# Designing a minibinder for a Sphingomonas LuxR family transcriptional regulator

Target sequence: MRIVEQGTIDLLIIDVCMSEGGGLHVLRTMRAGGNRLPVIFLTVGLKPVETMEAVNLGVNGIVLKHSDPENLLTCIEAVTRGDTWIDPTILESALRRSLTAHTVPVLPKYNLTRRQEEIVRLVGEGLRNREIGQRCGLTEGTIKLHLHRIYSTLGIQSRAQLIMMLAAESL

Starting binder: MRDFELSPRRRGGMYVLFAGLSFPDFSPRRERRFLRRLRRVVERAARRRDGRSAHARIAFADPRARR

Nothing here is measured in the laboratory: all structures and binding effects are computational predictions.

## The binder's strand and helix

Round 1. Is the A19E, R44E variant predicted to bind more tightly than the parent, the best design so far? The binder's Ala19 makes backbone hydrogen bonds to target Ile13 and Asp15, and its Arg44 forms a salt bridge with target Glu77.

Prediction: No, about as tightly. Glu19 keeps the backbone bonds and adds contact with target Met1 and Ile14, while Glu44 loses the bridge. Either both effects are small or they cancel.

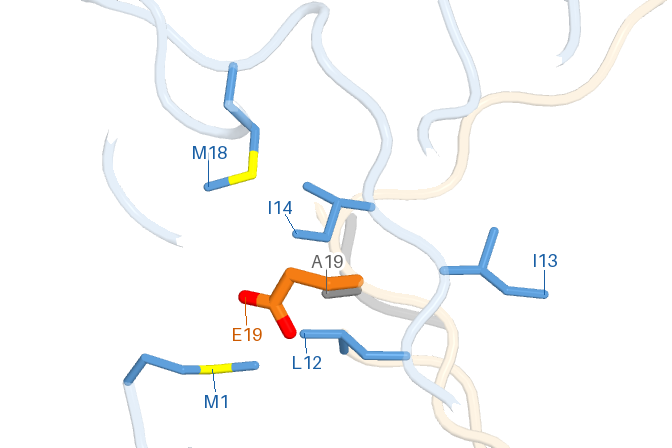
A19E near target Met1, Ile13 and Ile14, with the old side chain gray, the new one orange and target residues blue. Here and below, any dashes link polar atoms that lie close in one sampled model; the description keeps to bonds found in a majority of the models.

Round 2. Is predicted binding gained or reduced with R30P, F34L, A45S and R48Y? In the binder's helix, Arg30 grazes target Pro69, Phe34 rests on Pro69, Leu72 and Leu73, and Ala45 and Arg48 meet Thr80, the latter near Arg81.

Prediction: Reduced. The complex cannot be modelled reliably. Proline may disturb the helix and leucine covers less surface than phenylalanine, but no single swap can be blamed.

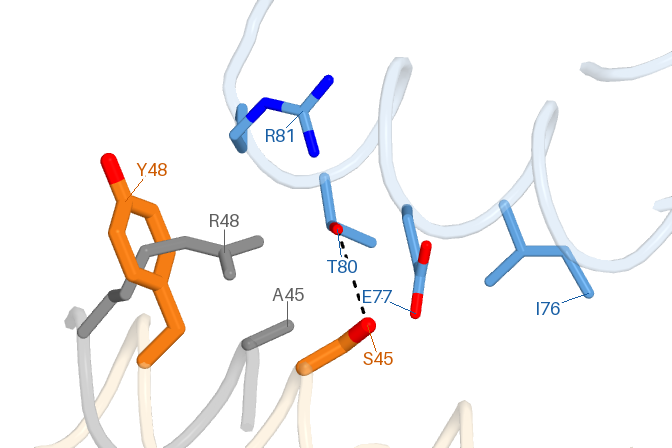
R48Y and A45S near target Glu77, Thr80 and Arg81.

Round 3. Could L17F with R37L give the binder a tighter modelled hold? Its strand residue Leu17 nestles against target Ile3, Ile9 and Leu12, while its Arg37 pairs with Glu70 and touches Leu73.

Prediction: No, a looser hold, with uncertain placement. Phenylalanine may be too bulky for the site, and Leu37 cannot form a salt bridge.

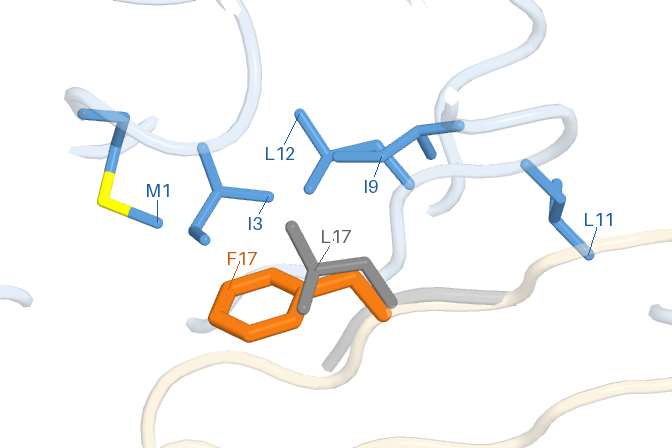
L17F among target Ile3, Ile9 and Leu12.

Round 4. True or false: R11P with R66A would boost predicted affinity. Both arginines lie in binder loops and make no lasting contact with the target.

Prediction: False; affinity stays level. Neither replacement engages the target either.

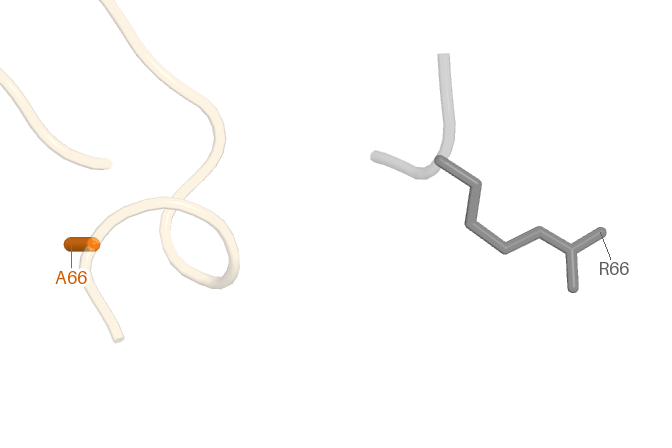
R66A, with no target residue near enough to draw.

Round 5. Does the L17N, R37Q variant bind more tightly in the model? Again, binder Leu17 starts against target Ile3, Ile9 and Leu12, and Arg37 against Glu70 and Leu73.

Prediction: No, far less tightly, and no dependable arrangement emerges. Polar asparagine probably suits this greasy site even less than phenylalanine. Both rounds also remove Arg37, so its share is unknown.

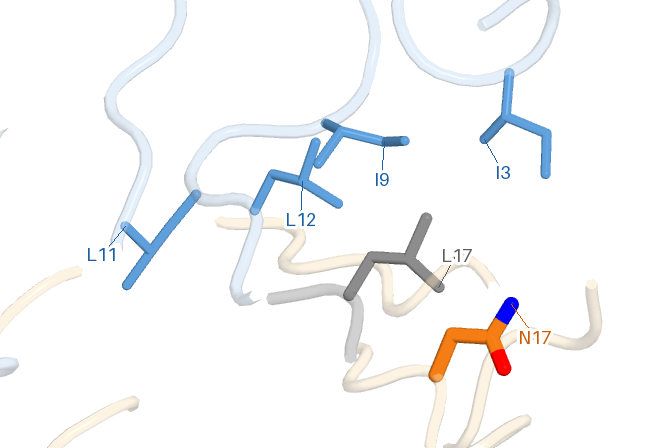
L17N on the parent's pose, near target Ile3, Ile9 and Leu12.

## Around the edges of the strand and helix

Round 6. Is computed binding gained or reduced with R30F and R49K? Binder Arg30 brushes target Pro69, and Arg49 forms a salt bridge with Asp10.

Prediction: Neither; it is about unchanged. Phe30 settles on Pro69 and Lys49, still positive, keeps the bridge. Lost contacts from binder Met14 to target Thr80 and from Leu17 to Ile3 may offset any gain.

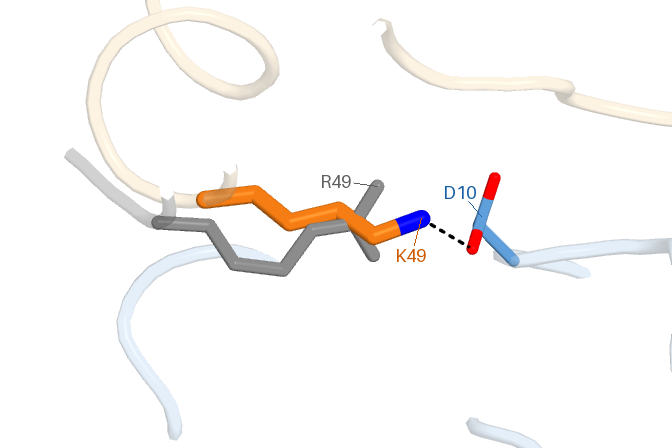
R49K beside target Asp10.

Round 7. Could L21V with R49F tighten the predicted hold? The binder's loop residue Leu21 touches target Leu42, and its Arg49 pairs with Asp10.

Prediction: No, the hold stays similar. Val21 meets target Ile13, Asp15 and Leu42, while Phe49 makes no lasting contact. The bridge seems dispensable, unless Val21 compensates.

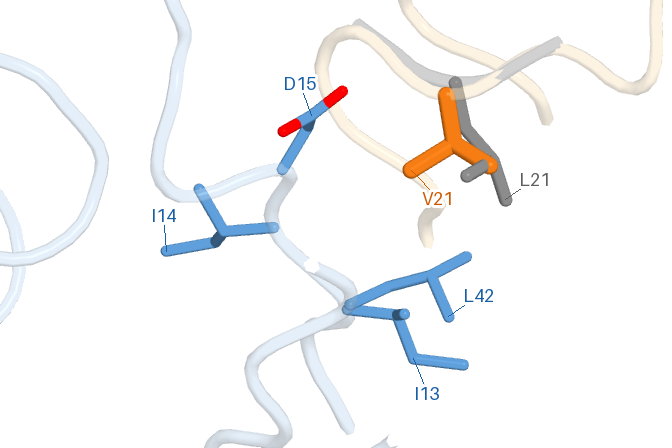
L21V near target Ile13, Asp15 and Leu42.

Round 8. True or false: V16A with R64M would raise modelled affinity. Val16 in the binder's strand lies against target Leu11 and Ile13; its Arg64 has no steady partner.

Prediction: False; affinity goes down. The binder's position becomes uncertain. Alanine probably leaves a hydrophobic gap, though Met64 may contribute.

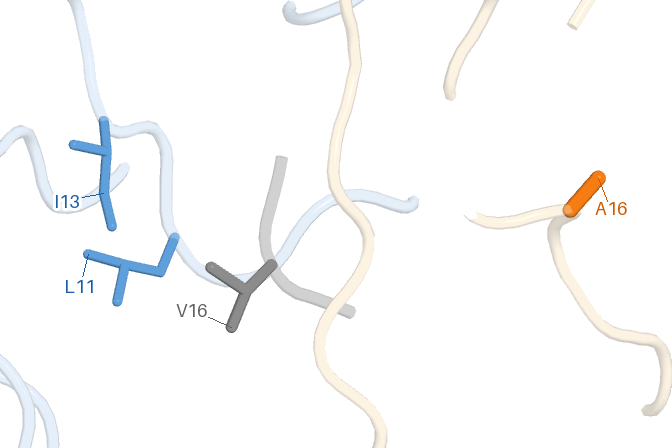
V16A on the parent's pose, beside target Leu11 and Ile13.

Round 9. Is the V41I, R49K variant expected to bind more tightly? Val41 in the binder's helix contacts target Ile76 and Glu77, and Arg49 pairs with Asp10.

Prediction: No, about as tightly. Ile41 also reaches target Leu73 and Lys49 keeps the bridge, but binder Val16 loses Ile13. One extra carbon appears tolerable.

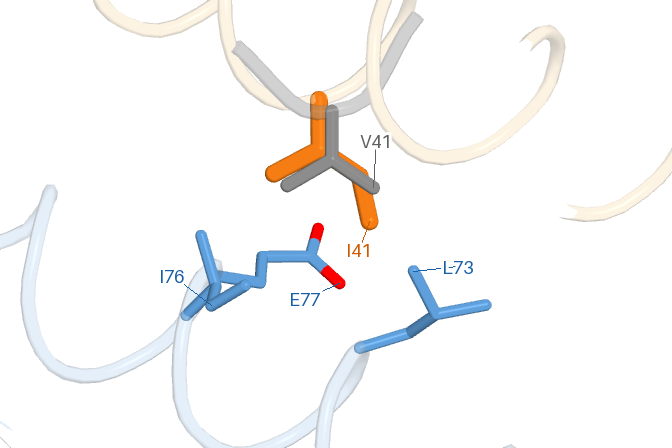
V41I against target Leu73, Ile76 and Glu77.

Round 10. Is predicted binding gained or reduced with M14H and Y15R? Binder Met14 touches target Asp10 and Thr80; Tyr15 covers Ile9 and hydrogen-bonds through its backbone to Asp10 and Leu11.

Prediction: Greatly reduced, with no trustworthy complex. More polar side chains may weaken the packing that supports this end of the strand.

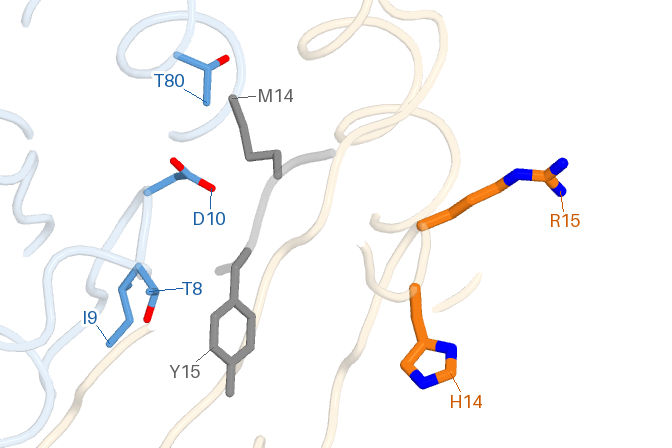
Y15R and M14H on the parent's pose, near target Ile9, Asp10 and Thr80.

Round 11. Could R9D with V41R give a tighter computed hold? Binder Arg9 has no steady partner, while Val41 sits against target Ile76 and Glu77.

Prediction: No, a looser hold, and the docking is uncertain. Despite nearby glutamates, a long charged side chain probably fits poorly against Ile76, although Asp9 could also matter.

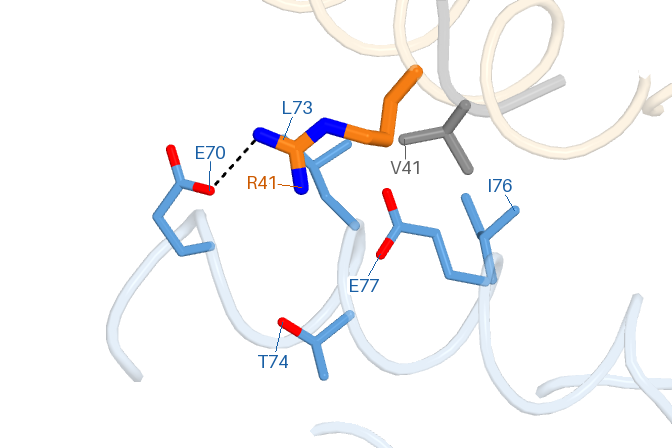
V41R near target Leu73, Ile76 and Glu77.

## The binder's loops and the contacts between them

Round 12. True or false: L6G with R66L would boost predicted affinity. Neither binder loop residue holds on to the target beforehand.

Prediction: True, affinity goes up, and this variant becomes the parent. Gly6 makes no lasting contact, but Leu66 reaches target Leu12 and Val26. Burying a hydrophobic side chain there is the likely gain, one that the short alanine of round 4 does not offer.

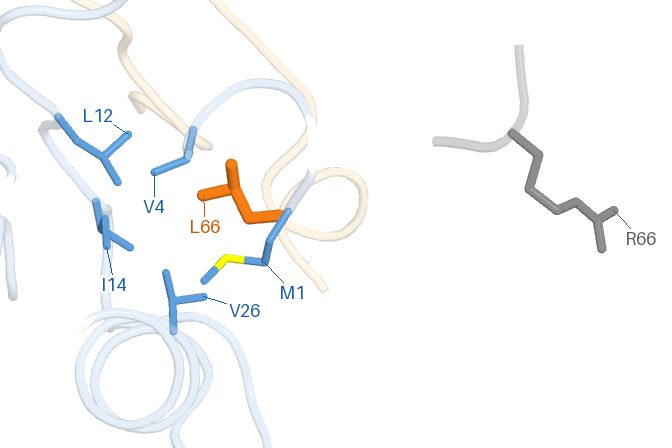
R66L near target Met1, Leu12 and Val26.

Round 13. Does the L38A, L66A variant bind more tightly in the model? The binder's Leu38 leans on target Leu73, and its Leu66 on Leu12 and Val26.

Prediction: No, far less tightly. Ala38 only skims Leu73 and Ala66 loses contact, though binder Leu21 gains Leu42. Shrinking two hydrophobic anchors probably explains the drop, in unknown proportions.

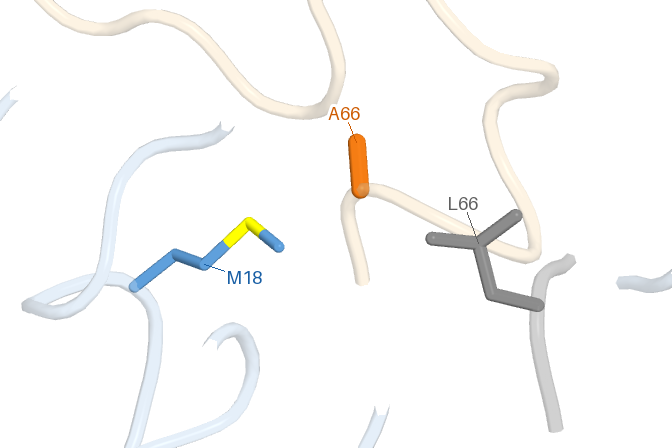
L66A near target Met18.

Round 14. Is computed binding gained or reduced with Y15K, F18E, V41F and R67E? Binder Tyr15 lies on target Thr8 and Ile9, Phe18 on Ile13, and Val41 on Leu73 and Ile76. Binder Arg67 brushes the region around target Met1 and Ser19.

Prediction: Greatly reduced, with no reliable placement. Two aromatic strand residues become charged and position 41 grows bulky; any of these could disrupt packing.

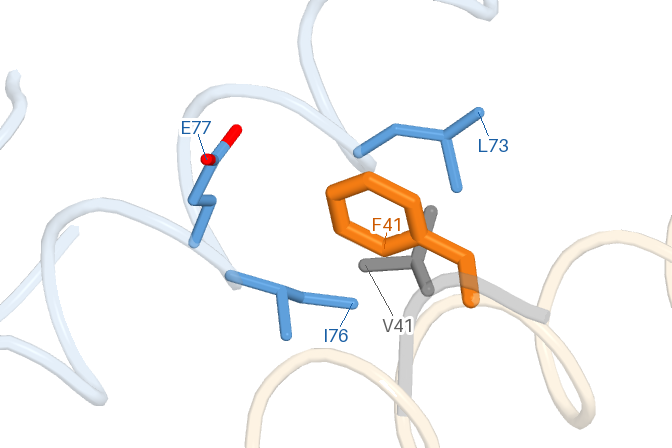
V41F beside target Leu73, Ile76 and Glu77.

Round 15. Could Y15L, V16I, A19G and L21V tighten the modelled hold? Binder Tyr15, Val16 and Ala19 line the target from Thr8 to Asp15, and Leu21 grazes Asp15 and Leu42.

Prediction: No, a much looser hold, in a doubtful arrangement. Hydrophobic character alone seems insufficient: shape may matter, and flexible glycine may loosen the strand pairing.

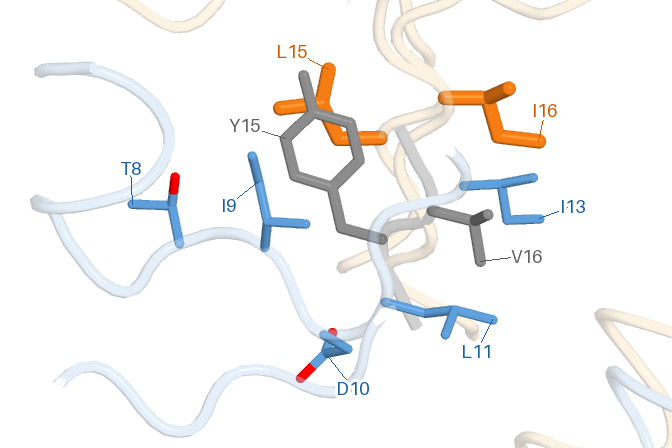
Y15L and V16I on the parent's pose, along target Ile9, Leu11 and Ile13.

Round 16. True or false: S22Q with F23L would raise predicted affinity. In the loop after the binder's strand, Ser22 lightly touches target Asp15 and Lys65, and Phe23 skims Leu72.

Prediction: True, affinity goes up, and both swaps enter the parent. Gln22 forms hydrogen bonds involving backbone with target Asp15 and Lys65, Leu23 makes no steady contact, and binder Arg10 gains a salt bridge with Asp10. The new polar contacts plausibly explain the gain.

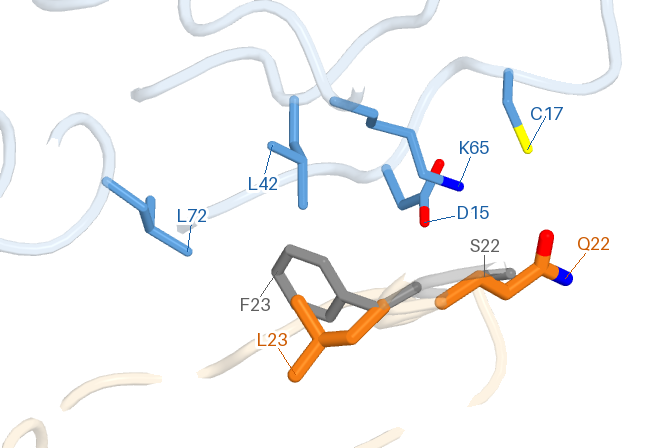
S22Q and F23L near target Asp15, Lys65 and Leu72.

Round 17. Is the F4Y, F34Y, P63A, R64S variant expected to bind more tightly? Binder Phe34 rests on target Leu72 and Leu73, Pro63 grazes Asp15, and Phe4 and Arg64 have no steady partners.

Prediction: Yes, more tightly, and all four carry forward. The binder shifts: Tyr4 meets target Leu37, Ala63 meets Met18, Tyr34 just brushes Leu42 and Lys65, and Ser64 stays free. Binder Val16, Gln22 and Arg37 gain packing, while Arg10 and Arg37 lose their salt bridges and Phe26 leaves target Pro69. The benefit may come from the new seating as a whole.

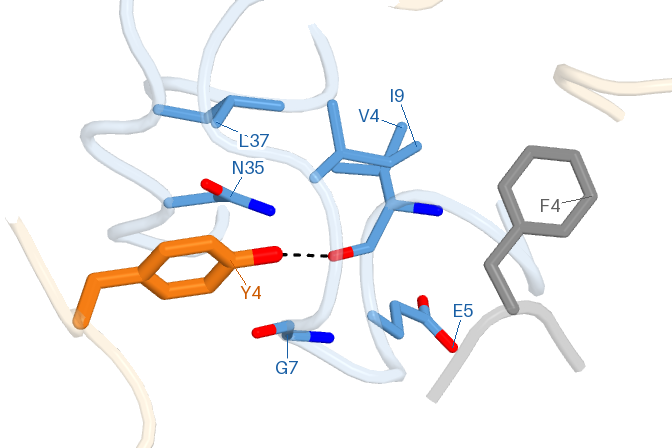
F4Y near target Ile9, Asn35 and Leu37.

Round 18. Is predicted binding gained or reduced with R44A and A63P? Binder Arg44 now pairs with target Glu70 and touches Leu73, and Ala63 contacts Met18.

Prediction: Reduced. Ala44 loses both contacts, while Pro63 keeps Met18. The binder moves, gaining packing through Phe18 and Leu21, but its Ala19 and Gln22 lose hydrogen bonds to target Asp15. Given round 1, Arg44 may matter only in this seating, or the proline may be responsible.

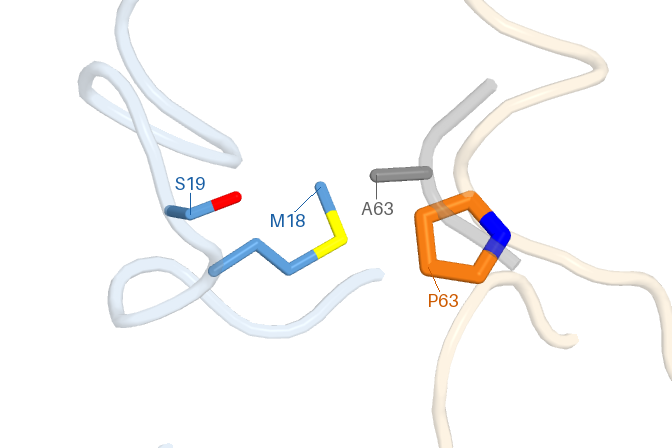
A63P beside target Met18 and Ser19.

Round 19. Could Y4F, Q22S, Y34F and L66R give a tighter computed hold? Binder Tyr4 touches target Leu37, Gln22 bonds to Asp15 and Lys65, Tyr34 grazes Leu42 and Lys65, and Leu66 sits among Met1, Leu12, Met18 and Val26.

Prediction: No, a much looser hold. The binder shifts, with Phe34 back on target Pro69, Leu72 and Leu73, and Arg37 paired again with Glu70. However, Phe4 and Arg66 lose contact and Ser22 only brushes Lys65, losses that probably outweigh the restored helix contacts.

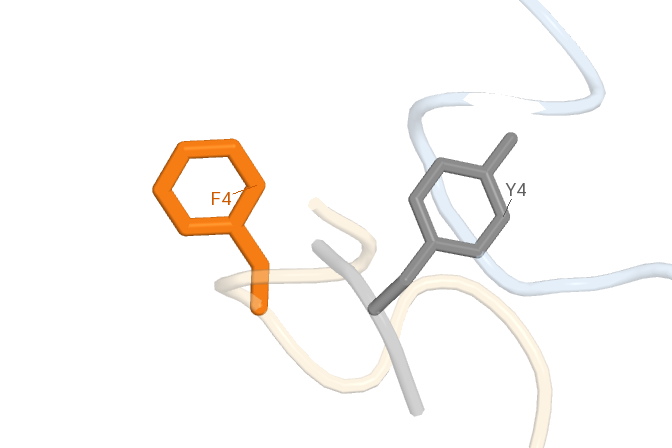
Y4F, with no target residue near enough to draw.

## What the target wants

The best design is that of round 17, carrying F4Y, L6G, S22Q, F23L, F34Y, P63A, R64S and R66L. It is predicted to bind far better than the start, with a confidently modelled interface.

Final binder: MRDYEGSPRRRGGMYVLFAGLQLPDFSPRRERRYLRRLRRVVERAARRRDGRSAHARIAFADASALR

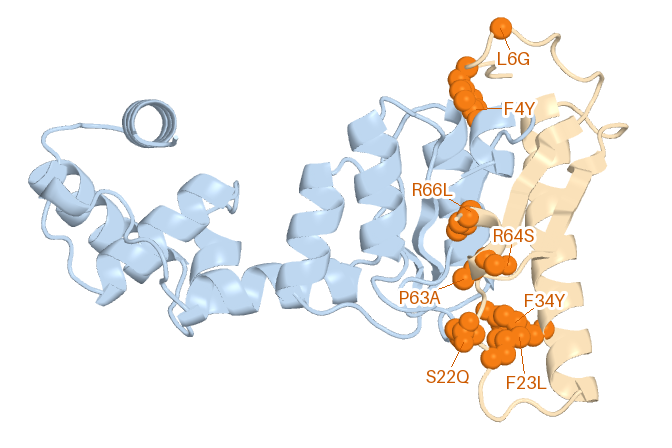
The final complex, with the target pale blue, the binder pale orange and side chains changed from the start as orange spheres.

The predictions favor a binder strand that pairs, backbone to backbone, with target Asp10 through Asp15 and presents well-fitted hydrophobic side chains: Tyr15 over Ile9, Val16 against Leu11 and Ile13, Leu17 against Ile9 and Leu12, and Phe18 against Ile13 and Leu42.

In the binder's helix, they favor Leu38 on target Leu42 and a compact branched residue at 41 against Leu72 and Leu73, with Arg44 and Arg48 meeting Glu70 and Glu77. In its loops, they favor leucine at 66 for the hydrophobic patch of target Met1, Leu12, Met18 and Val26, and glutamine at 22 for hydrogen bonds to Asp15 and Lys65. Binder Tyr4 and Ala63 add contacts with target Leu37 and Met18.

They disfavor charged or polar replacements for the strand's hydrophobic residues, bulky side chains at binder positions 17 and 41, and trimming 16, 38 or 66 to alanine. Because every round combines swaps, these preferences are inferences rather than isolated effects.